# Substitutions in a minibinder against a bacterial PadR-domain protein

The surface covered by the binder in this study was mostly helical, with aromatic and aliphatic side chains lying among polar and charged ones. It belongs to a bacterial protein containing the N-terminal domain of the transcription regulator PadR. The binder was a minibinder of 66 residues. All structures and binding outcomes described here were computed predictions, and none was measured in the laboratory.

Target sequence: MIKQNKNNIQHKCKNTDGVKCPAKSELVNKKFGYPERGWIQLLILKNIYDAPLYGYDLMKNLKTASTRTSKIKSGSMYTTLRRMEEQGLLKSKWDESDIGPARRTYFPTRKGKDYLKNWLRIINDRIGIVNDLIKFYKDSFHE

Starting binder sequence: STREAILSILKVMNTPSAREVVRAAENGDLEELQRLLARVEADEDMDEMEKMALLQVAIDWIKALQ

Backbone model:
């Protein structure tokens, strides 16, 4: 296993390396620092696809999935869940075993499963372009 | 098909732009699709996944109608 690659490349975008990157890096981070709403919907459907989840467990799974999702605010996720239920993509059931708040379990509907599948088909069709670009990057920039 | 999958996505999204694009696509209205594409392309505030789906529908439909 070769680990020579390198965080060195990431450090080249520090404003000191002759490449004026800080503004560019900030723009990229701003654009890609938080998942767009549509991506959050797909991640939610993916997480409940095989088994329903309580909202808390779903939130925990989303926050630990990647650094991009670690910044999701709980209010934003629950707003998204409410909209997805209104759209018929999922449903929720109240767990009455406890009197406490909000132990809602979230289940995908058939419409939600189809929505996820249809998006994944589109993404899969486009991923070849990304793979080609990554291959070109690795070949051209000797990384 | 990819065209059917994209229309299904847009119908679920049901945003104002999605409804316009679906209607224009189902009507075969090429001029309206091109107008909507230009508007969508220029909208820097639109959700990225919504924009991707709208542009893909319009591109696929324009190719099919030619």
């Amino acid at each position: 296993m070769i680990k020579q690659n390198k965080n060195n490349i990431q450090h080249k975008c520090k404003n000191t390396d002759g490449v004026k990157c800080p503004a560019k890096s900030e723009l990229v981070n701003k654009k890609f620092g938080y998942p767009e709403r549509g991506w959050i919907q797909l991640l939610i459907l993916k997480n409940i696809y095989d088994a329903p989840l309580y909202g808390y467990d779903l939130m925990k799974n989303l926050k630990t999935a990647s650094t991009r999702t670690s910044k999701i605010k709980s209010g934003s996720m629950y707003t998204t869940l409410r909209r997805m239920e209104e759209q018929g993509l999922l449903k929720s059931k109240w767990d009455e075993s406890d009197i406490g708040p909000a132990r809602r379990t979230y289940f995908p509907t058939r419409k939600g499963k189809d929505y996820l599948k249809n998006w994944l088909r589109i993404i899969n069709d486009r991923i070849g372009i990304v793979n080609d670009l990554i291959k070109f990057y690795k070949d051209s920039f000797h990384e | 098909s990819t065209r059917e999958a994209i229309l299904s996505i847009l119908k679920v999204m049901n945003t104002p732009s999605a409804r316009e694009v679906v209607r224009a696509a189902e009507n075969g209205d090429l001029e309206e699709l091109q107008r909507l594409l230009a508007r969508v392309e220029a909208d820097e505030d639109m959700d990225e996944m919504e924009k991707m789906a709208l542009l893909q529908v319009a591109i696929d439909w324009i190719k099919a109608l030619q």

Each trial made one substitution in the baseline, meaning the best design up to that point, and the variant was judged against that baseline. The first baseline was the starting design, which could not be placed on the target with confidence, so its residues had no reliable contacts.

## Trial 1: Ile9Phe

Ile9, in helix 1 of the binder, had no established partner on the target when it was replaced with the larger, aromatic phenylalanine. The predicted effect was negative. The variant's position on the target was also uncertain, so no particular contact could account for the result.

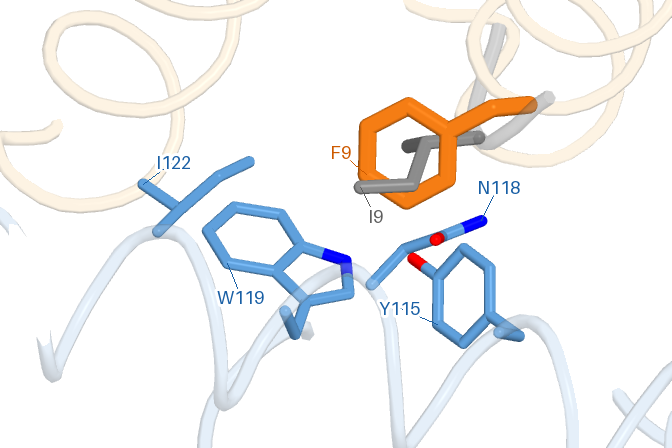
Ile9Phe in the binder, with the old side chain in gray, the new one in orange, and target residues Tyr115, Asn118, Trp119 and Ile122 in blue. These views use one predicted model apiece and draw its polar contacts as dashes; some don't hold up in repeat predictions, and the text doesn't count them.

## Trial 2: Ala53Arg

In binder helix 4, Ala53, whose contacts were likewise unknown, was changed to arginine. This substitution was predicted to be deleterious, and no dependable binding arrangement emerged. A long, charged side chain needs much more room and solvation than a methyl group, although the model could not show whether either mattered here.

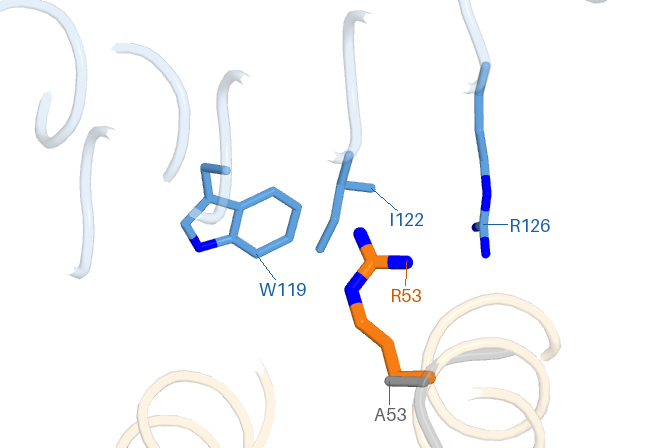
Ala53Arg with target residues Trp119, Ile122 and Arg126, the earlier binder superimposed on the variant's pose.

## Trial 3: Ala5Tyr

Tyrosine took the place of Ala5, a small residue in binder helix 1 with no assignable contacts. The effect on predicted binding was negative. Because the complex remained poorly defined, the structure offered no explanation for the cost of adding the phenolic ring.

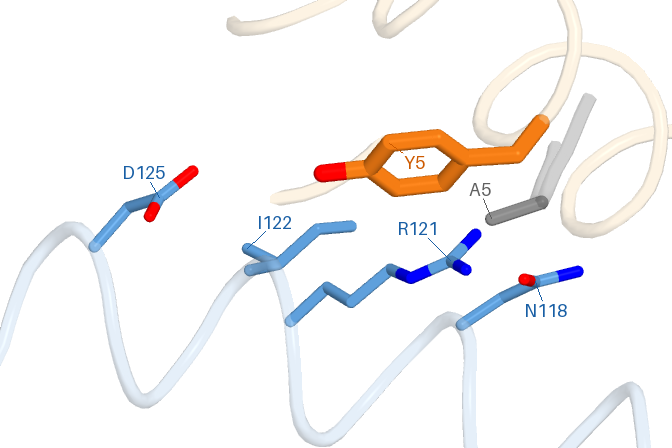
Ala5Tyr shown with Asn118, Arg121, Ile122 and Asp125 of the target.

## Trial 4: Ile9Lys

The binder's Ile9, still without known partners, was exchanged for lysine, turning a branched hydrocarbon into a flexible chain with a positive tip. The change was predicted to be deleterious. The variant had no reliable placement from which to read contacts, and isoleucine was retained.

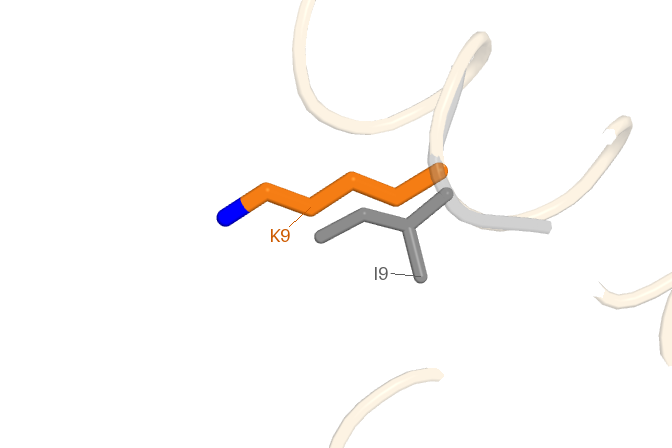
Ile9Lys, with the earlier binder overlaid on the variant's pose and no target residue near enough to draw.

## Trial 5: Ile9Glu

Glutamate introduced a negative charge at the same binder position, where the surroundings of Ile9 remained undefined. Its predicted effect was negative, and the binding mode stayed unresolved. Since charges of both signs fared worse than isoleucine, loss of nonpolar character was a more plausible cause than repulsion from any one target residue.

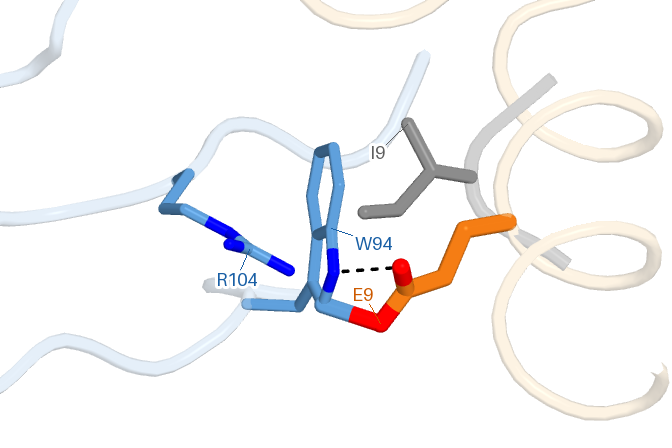
Ile9Glu with target residues Trp94 and Arg104, the earlier binder aligned to the variant's pose.

## Trial 6: Val12Asn

Val12 lay about one turn farther along binder helix 1 and also lacked reliable contacts. Replacing it with asparagine was predicted to be deleterious. Asparagine is polar and a relatively poor helix former, and either property may have contributed, but the modelled complex was too uncertain to tell.

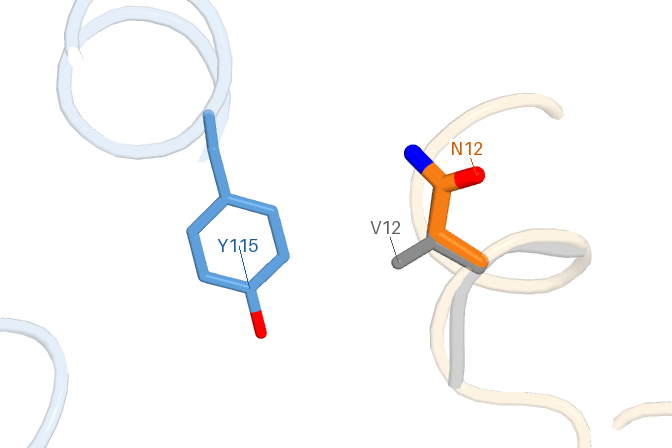
Val12Asn and the target's Tyr115, with the earlier binder superimposed on the variant's pose.

## Trial 7: Ile9Arg

Arginine, with its broad guanidinium group, was substituted for the binder's Ile9, whose partners were as yet undetermined. The predicted effect was negative. No trustworthy contacts could be identified, though the result agreed with those for lysine and glutamate in suggesting that charge was unwelcome at this position.

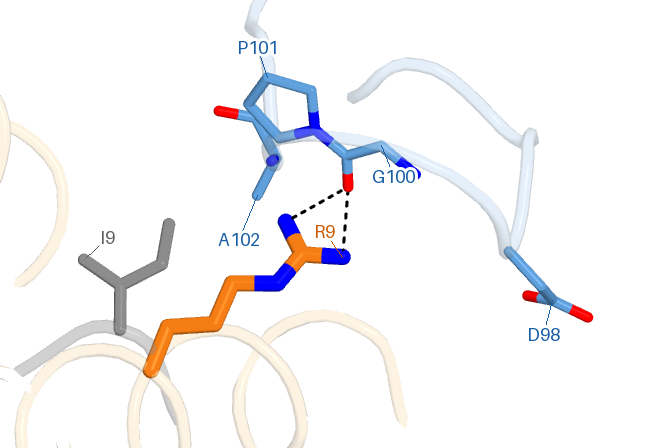
Ile9Arg with target residues Asp98, Gly100, Pro101 and Ala102, the earlier binder overlaid on the variant's pose.

## Trial 8: Ala5Ile

Ala5 of the binder, which had no defined contacts, was enlarged to isoleucine. The substitution was predicted to be neutral. The new side chain rested against Asn118 and Ile122 of the target, but this packing brought no clear overall advantage, and the starting design remained the baseline.

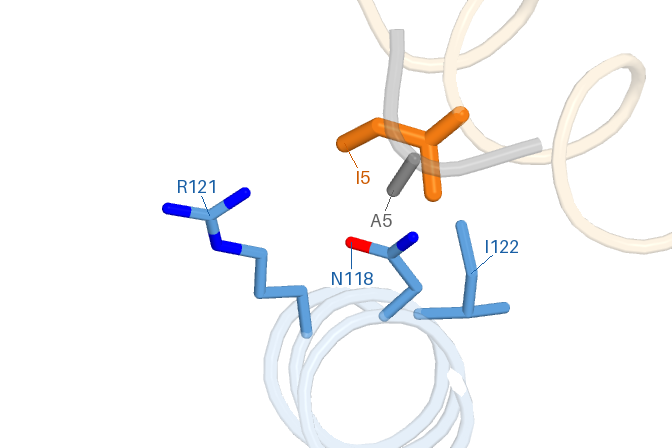
Ala5Ile shown with target residues Asn118, Arg121 and Ile122.

## Trial 9: Asp47Glu

Asp47, in a binder loop and with no established target partner, was lengthened by one methylene group to glutamate. The predicted effect was negligible. Glu47 formed no persistent contact with the target, which was consistent with the small consequence of exchanging one acid for another. Aspartate was kept.

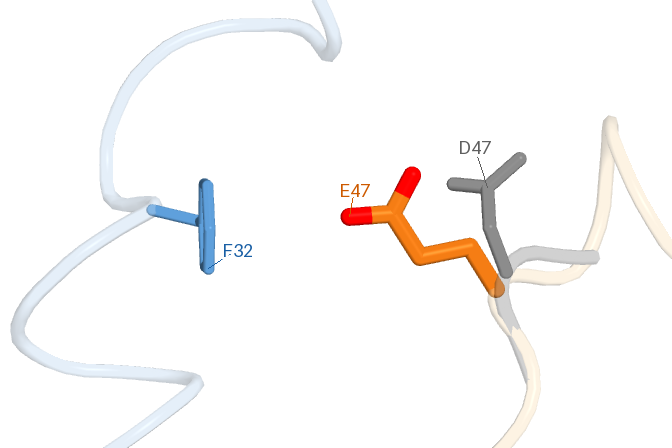
Asp47Glu and the target's Phe32, with the earlier binder aligned to the variant's pose.

## Trial 10: Ala5Gly

Glycine replaced Ala5 in binder helix 1, removing a methyl group that had no assignable contacts. The predicted effect was strongly positive, and this variant became the baseline. The binder now took up a well-defined position, in which the backbone of Gly5 formed a hydrogen bond with the target's Asn118.

Glycine usually destabilizes a helix, but its lack of a side chain can let a partner come close to the main chain. Such an approach by Asn118 probably outweighed the cost here. Size alone did not explain the series, since isoleucine had matched alanine while tyrosine had fallen below it. One reading was that any side chain hindered the close approach, and that isoleucine offset its extra bulk through packing of its own.

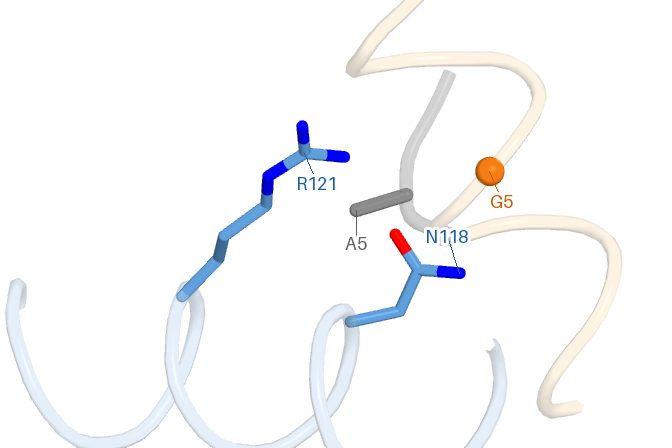
Ala5Gly shown with Asn118 and Arg121 of the target.

## Trial 11: Met52Glu

In the Gly5 baseline, Met52 of binder helix 4 lay against the target's Trp119, Ile122 and Arg126. Its replacement with glutamate was predicted to be severely deleterious, and the binder could no longer be placed reliably. Although glutamate might in principle have paired with Arg126, the site also included an indole ring and an aliphatic side chain. Putting a carboxylate among these would probably have sacrificed nonpolar packing and stripped water from the charge.

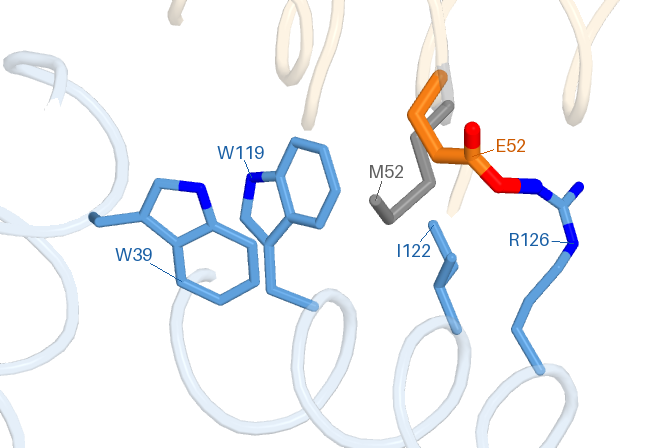
Met52Glu with target residues Trp39, Trp119, Ile122 and Arg126.

## Trial 12: Ile9Val

The binder's Ile9 now contacted Tyr115, Asn118 and Trp119 of the target. Shortening it by one carbon to valine was predicted to be beneficial, and the substitution was carried forward with Gly5.

Val9 kept those partners and added the target's Ile122. Contacts also shifted elsewhere. The binder's Met52 gained target Ile123 and lost Trp119, the binder's Gln56 came to lie against target Arg126, and the binder's Val12 parted from target Gln87. The smaller side chain may therefore have allowed both binder helices to settle differently. A preference for a compact, nonpolar residue would also fit the results for phenylalanine and the charged residues, although those were tested before Gly5 was present.

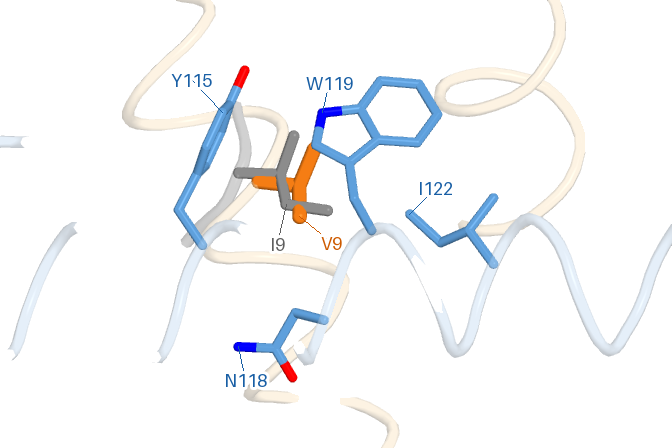
Ile9Val shown with the target's Tyr115, Asn118, Trp119 and Ile122.

## Trial 13: Glu48Gly

Glu48, in binder helix 4, made no lasting contact with the target and was changed to glycine. The predicted effect was negative. Gly48 did not engage the target either, so interface contacts did not explain the loss. Glycine may have loosened the helix, with no compensating backbone interaction like the one at position 5.

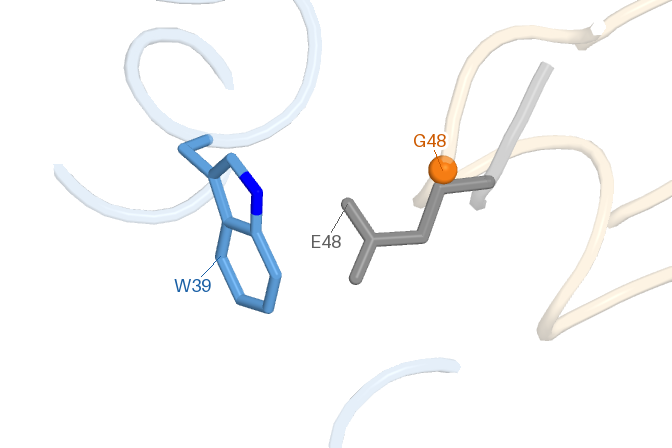
Glu48Gly shown with Trp39 of the target.

## Trial 14: Ile59Glu

Farther along binder helix 4, Ile59 only grazed the target's Arg126. Glutamate at this position was predicted to be neutral, and the baseline was unchanged. Glu59 did form a salt bridge with Arg126. Ion pairs often yield little net benefit, because both partners must give up some hydration and mobility, and that balance may have applied here.

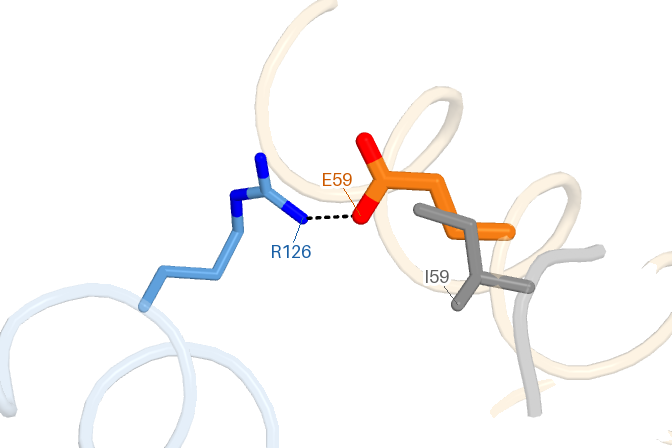
Ile59Glu shown with target residue Arg126.

## Trial 15: Met52Tyr

Tyrosine was substituted for the binder's Met52, which in this baseline nestled among Trp39, Ile122, Ile123 and Arg126 of the target. The predicted effect was large and negative, and the variant had no well-defined binding mode. A rigid ring with a polar hydroxyl probably could not follow the contours that flexible methionine filled. Together with the glutamate result, this suggested a site sensitive to both shape and polarity.

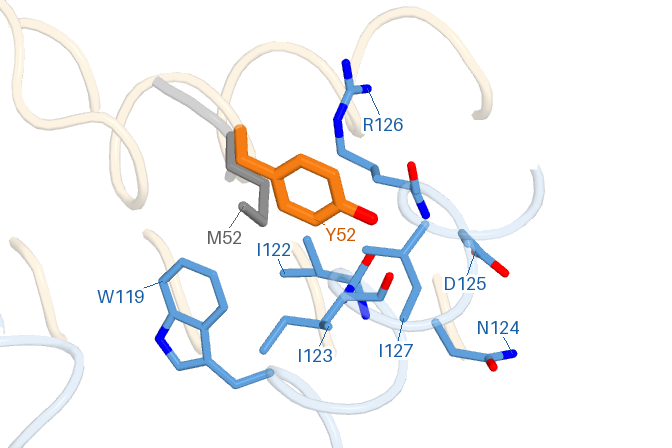
Met52Tyr, with the variant superimposed on the earlier design's pose, and target residues including Trp119, Ile122, Ile123 and Arg126.

## Trial 16: Ile6Lys

Ile6 in binder helix 1, which touched the target's Ile122, was replaced with lysine. The substitution was predicted to be beneficial and joined Gly5 and Val9 in the baseline.

Lys6 preserved the contact with Ile122, lay along the target's Arg121 and formed a salt bridge with its Asp125. In addition, the binder's Thr2 reached Arg121 and the binder's Gln56 reached Asp125. Lysine probably suited this site because its methylene groups could serve as a nonpolar surface while its amino group met the carboxylate. In contrast to Ile59Glu, the new ion pair came with additional packing.

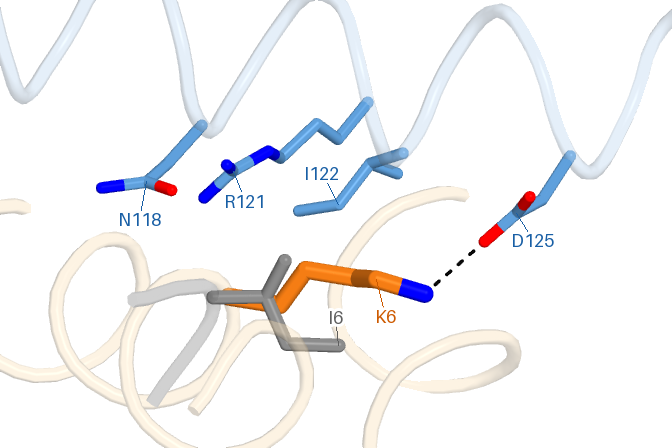
Ile6Lys with Asn118, Arg121, Ile122 and Asp125 of the target.

## Trial 17: Asp45Glu

Asp45, a binder loop residue with no consistent target contact, was exchanged for glutamate. The change was predicted to be neutral and was not retained. The longer side chain found no stable partner either, and with the charge conserved there was little reason for the interface to respond.

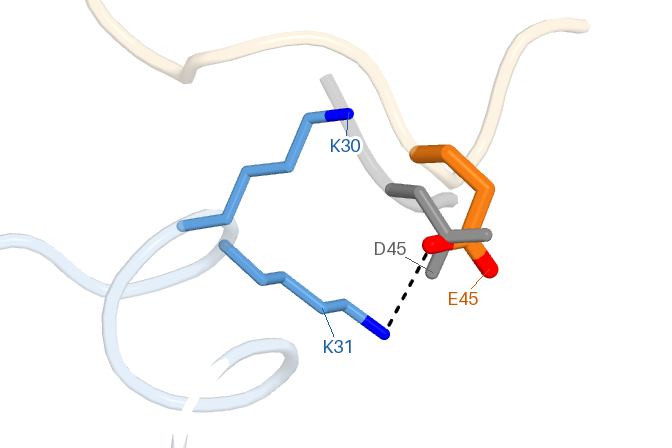
Asp45Glu shown with target residues Lys30 and Lys31.

## Trial 18: Lys6Tyr

The binder's Lys6, which lay against the target's Arg121 and Ile122 and paired with Asp125, was changed to tyrosine. The predicted effect was negative, so lysine stayed.

Tyr6 kept the packing against Arg121 and Ile122 but offered Asp125 a hydrogen bond in place of the salt bridge. The binder's Met13 gained contact with target Trp119, while Gly5 lost its backbone hydrogen bond to target Asn118 and Gln56 lost contact with target Asp125. The decline could have reflected the missing charge, a shift of helix 1 to accommodate the ring, or both.

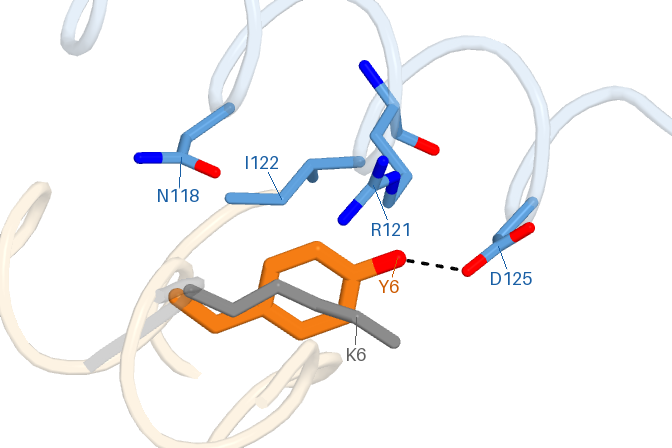
Lys6Tyr with target residues Asn118, Arg121, Ile122 and Asp125, the earlier binder overlaid on the variant's pose.

## The design carrying Ala5Gly, Ile6Lys and Ile9Val

The best design of the series combined Ala5Gly, Ile6Lys and Ile9Val, all in helix 1. Its predicted binding was far better than that of the starting design, and its interface was modelled with confidence.

Final binder sequence: STREGKLSVLKVMNTPSAREVVRAAENGDLEELQRLLARVEADEDMDEMEKMALLQVAIDWIKALQ

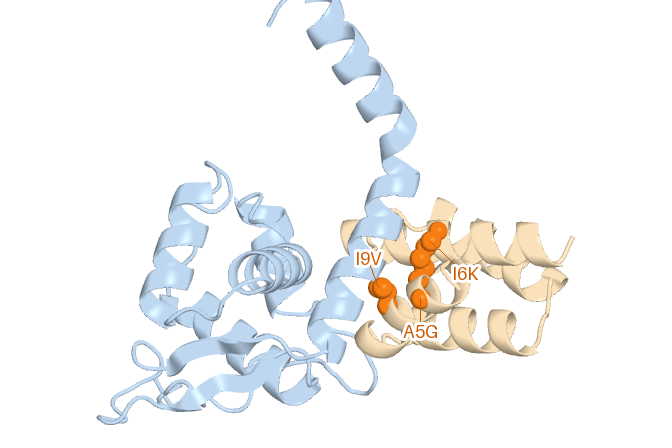
The whole final complex, with the target in pale blue, the binder in pale orange and the side chains that differ from the starting design as orange spheres.

## What the predictions favored for this target

Binder helices 1 and 4 carried the interface, largely against the helical stretch of the target from Tyr115 to Arg126. In helix 1, the predictions favored glycine at position 5, with its backbone available to target Asn118, and lysine at position 6, combining packing on Ile122 with a charge for Asp125. At position 9 they favored a compact, nonpolar valine against the target's Tyr115, Asn118, Trp119 and Ile122. On either side, the binder's Thr2 met target Arg121, and its Val12 met target Leu89 and Tyr115.

In helix 4, flexible, nonpolar methionine was strongly preferred at position 52 over both alternatives tried. The binder's Met49 covered the target's Gly38, Trp39, Leu42 and Trp119, and its small Ala53 also lay against Trp119. Binder residues Leu55 and Gln56 contacted target Arg126, with Gln56 forming a hydrogen bond to it. Positions 2, 49, 55 and 56 were never varied, so their roles rested on modelled contacts alone. The binder's Asp47 and Asp60 remained near like charges on the target, Glu36 and Asp125 respectively, and the effect of removing those binder charges was untested.

The predictions disfavored aromatic replacements at binder positions 5, 6, 9 and 52, charge at position 9, glutamate at 52, arginine at 53, asparagine at 12 and glycine at 48. Conservative loop changes and an isolated salt bridge from position 59 made little difference. Overall, they favored small residues where helix 1 met the target most closely, adaptable nonpolar side chains beside the target's tryptophans, and a complementary charge where the side chain bearing it could also pack.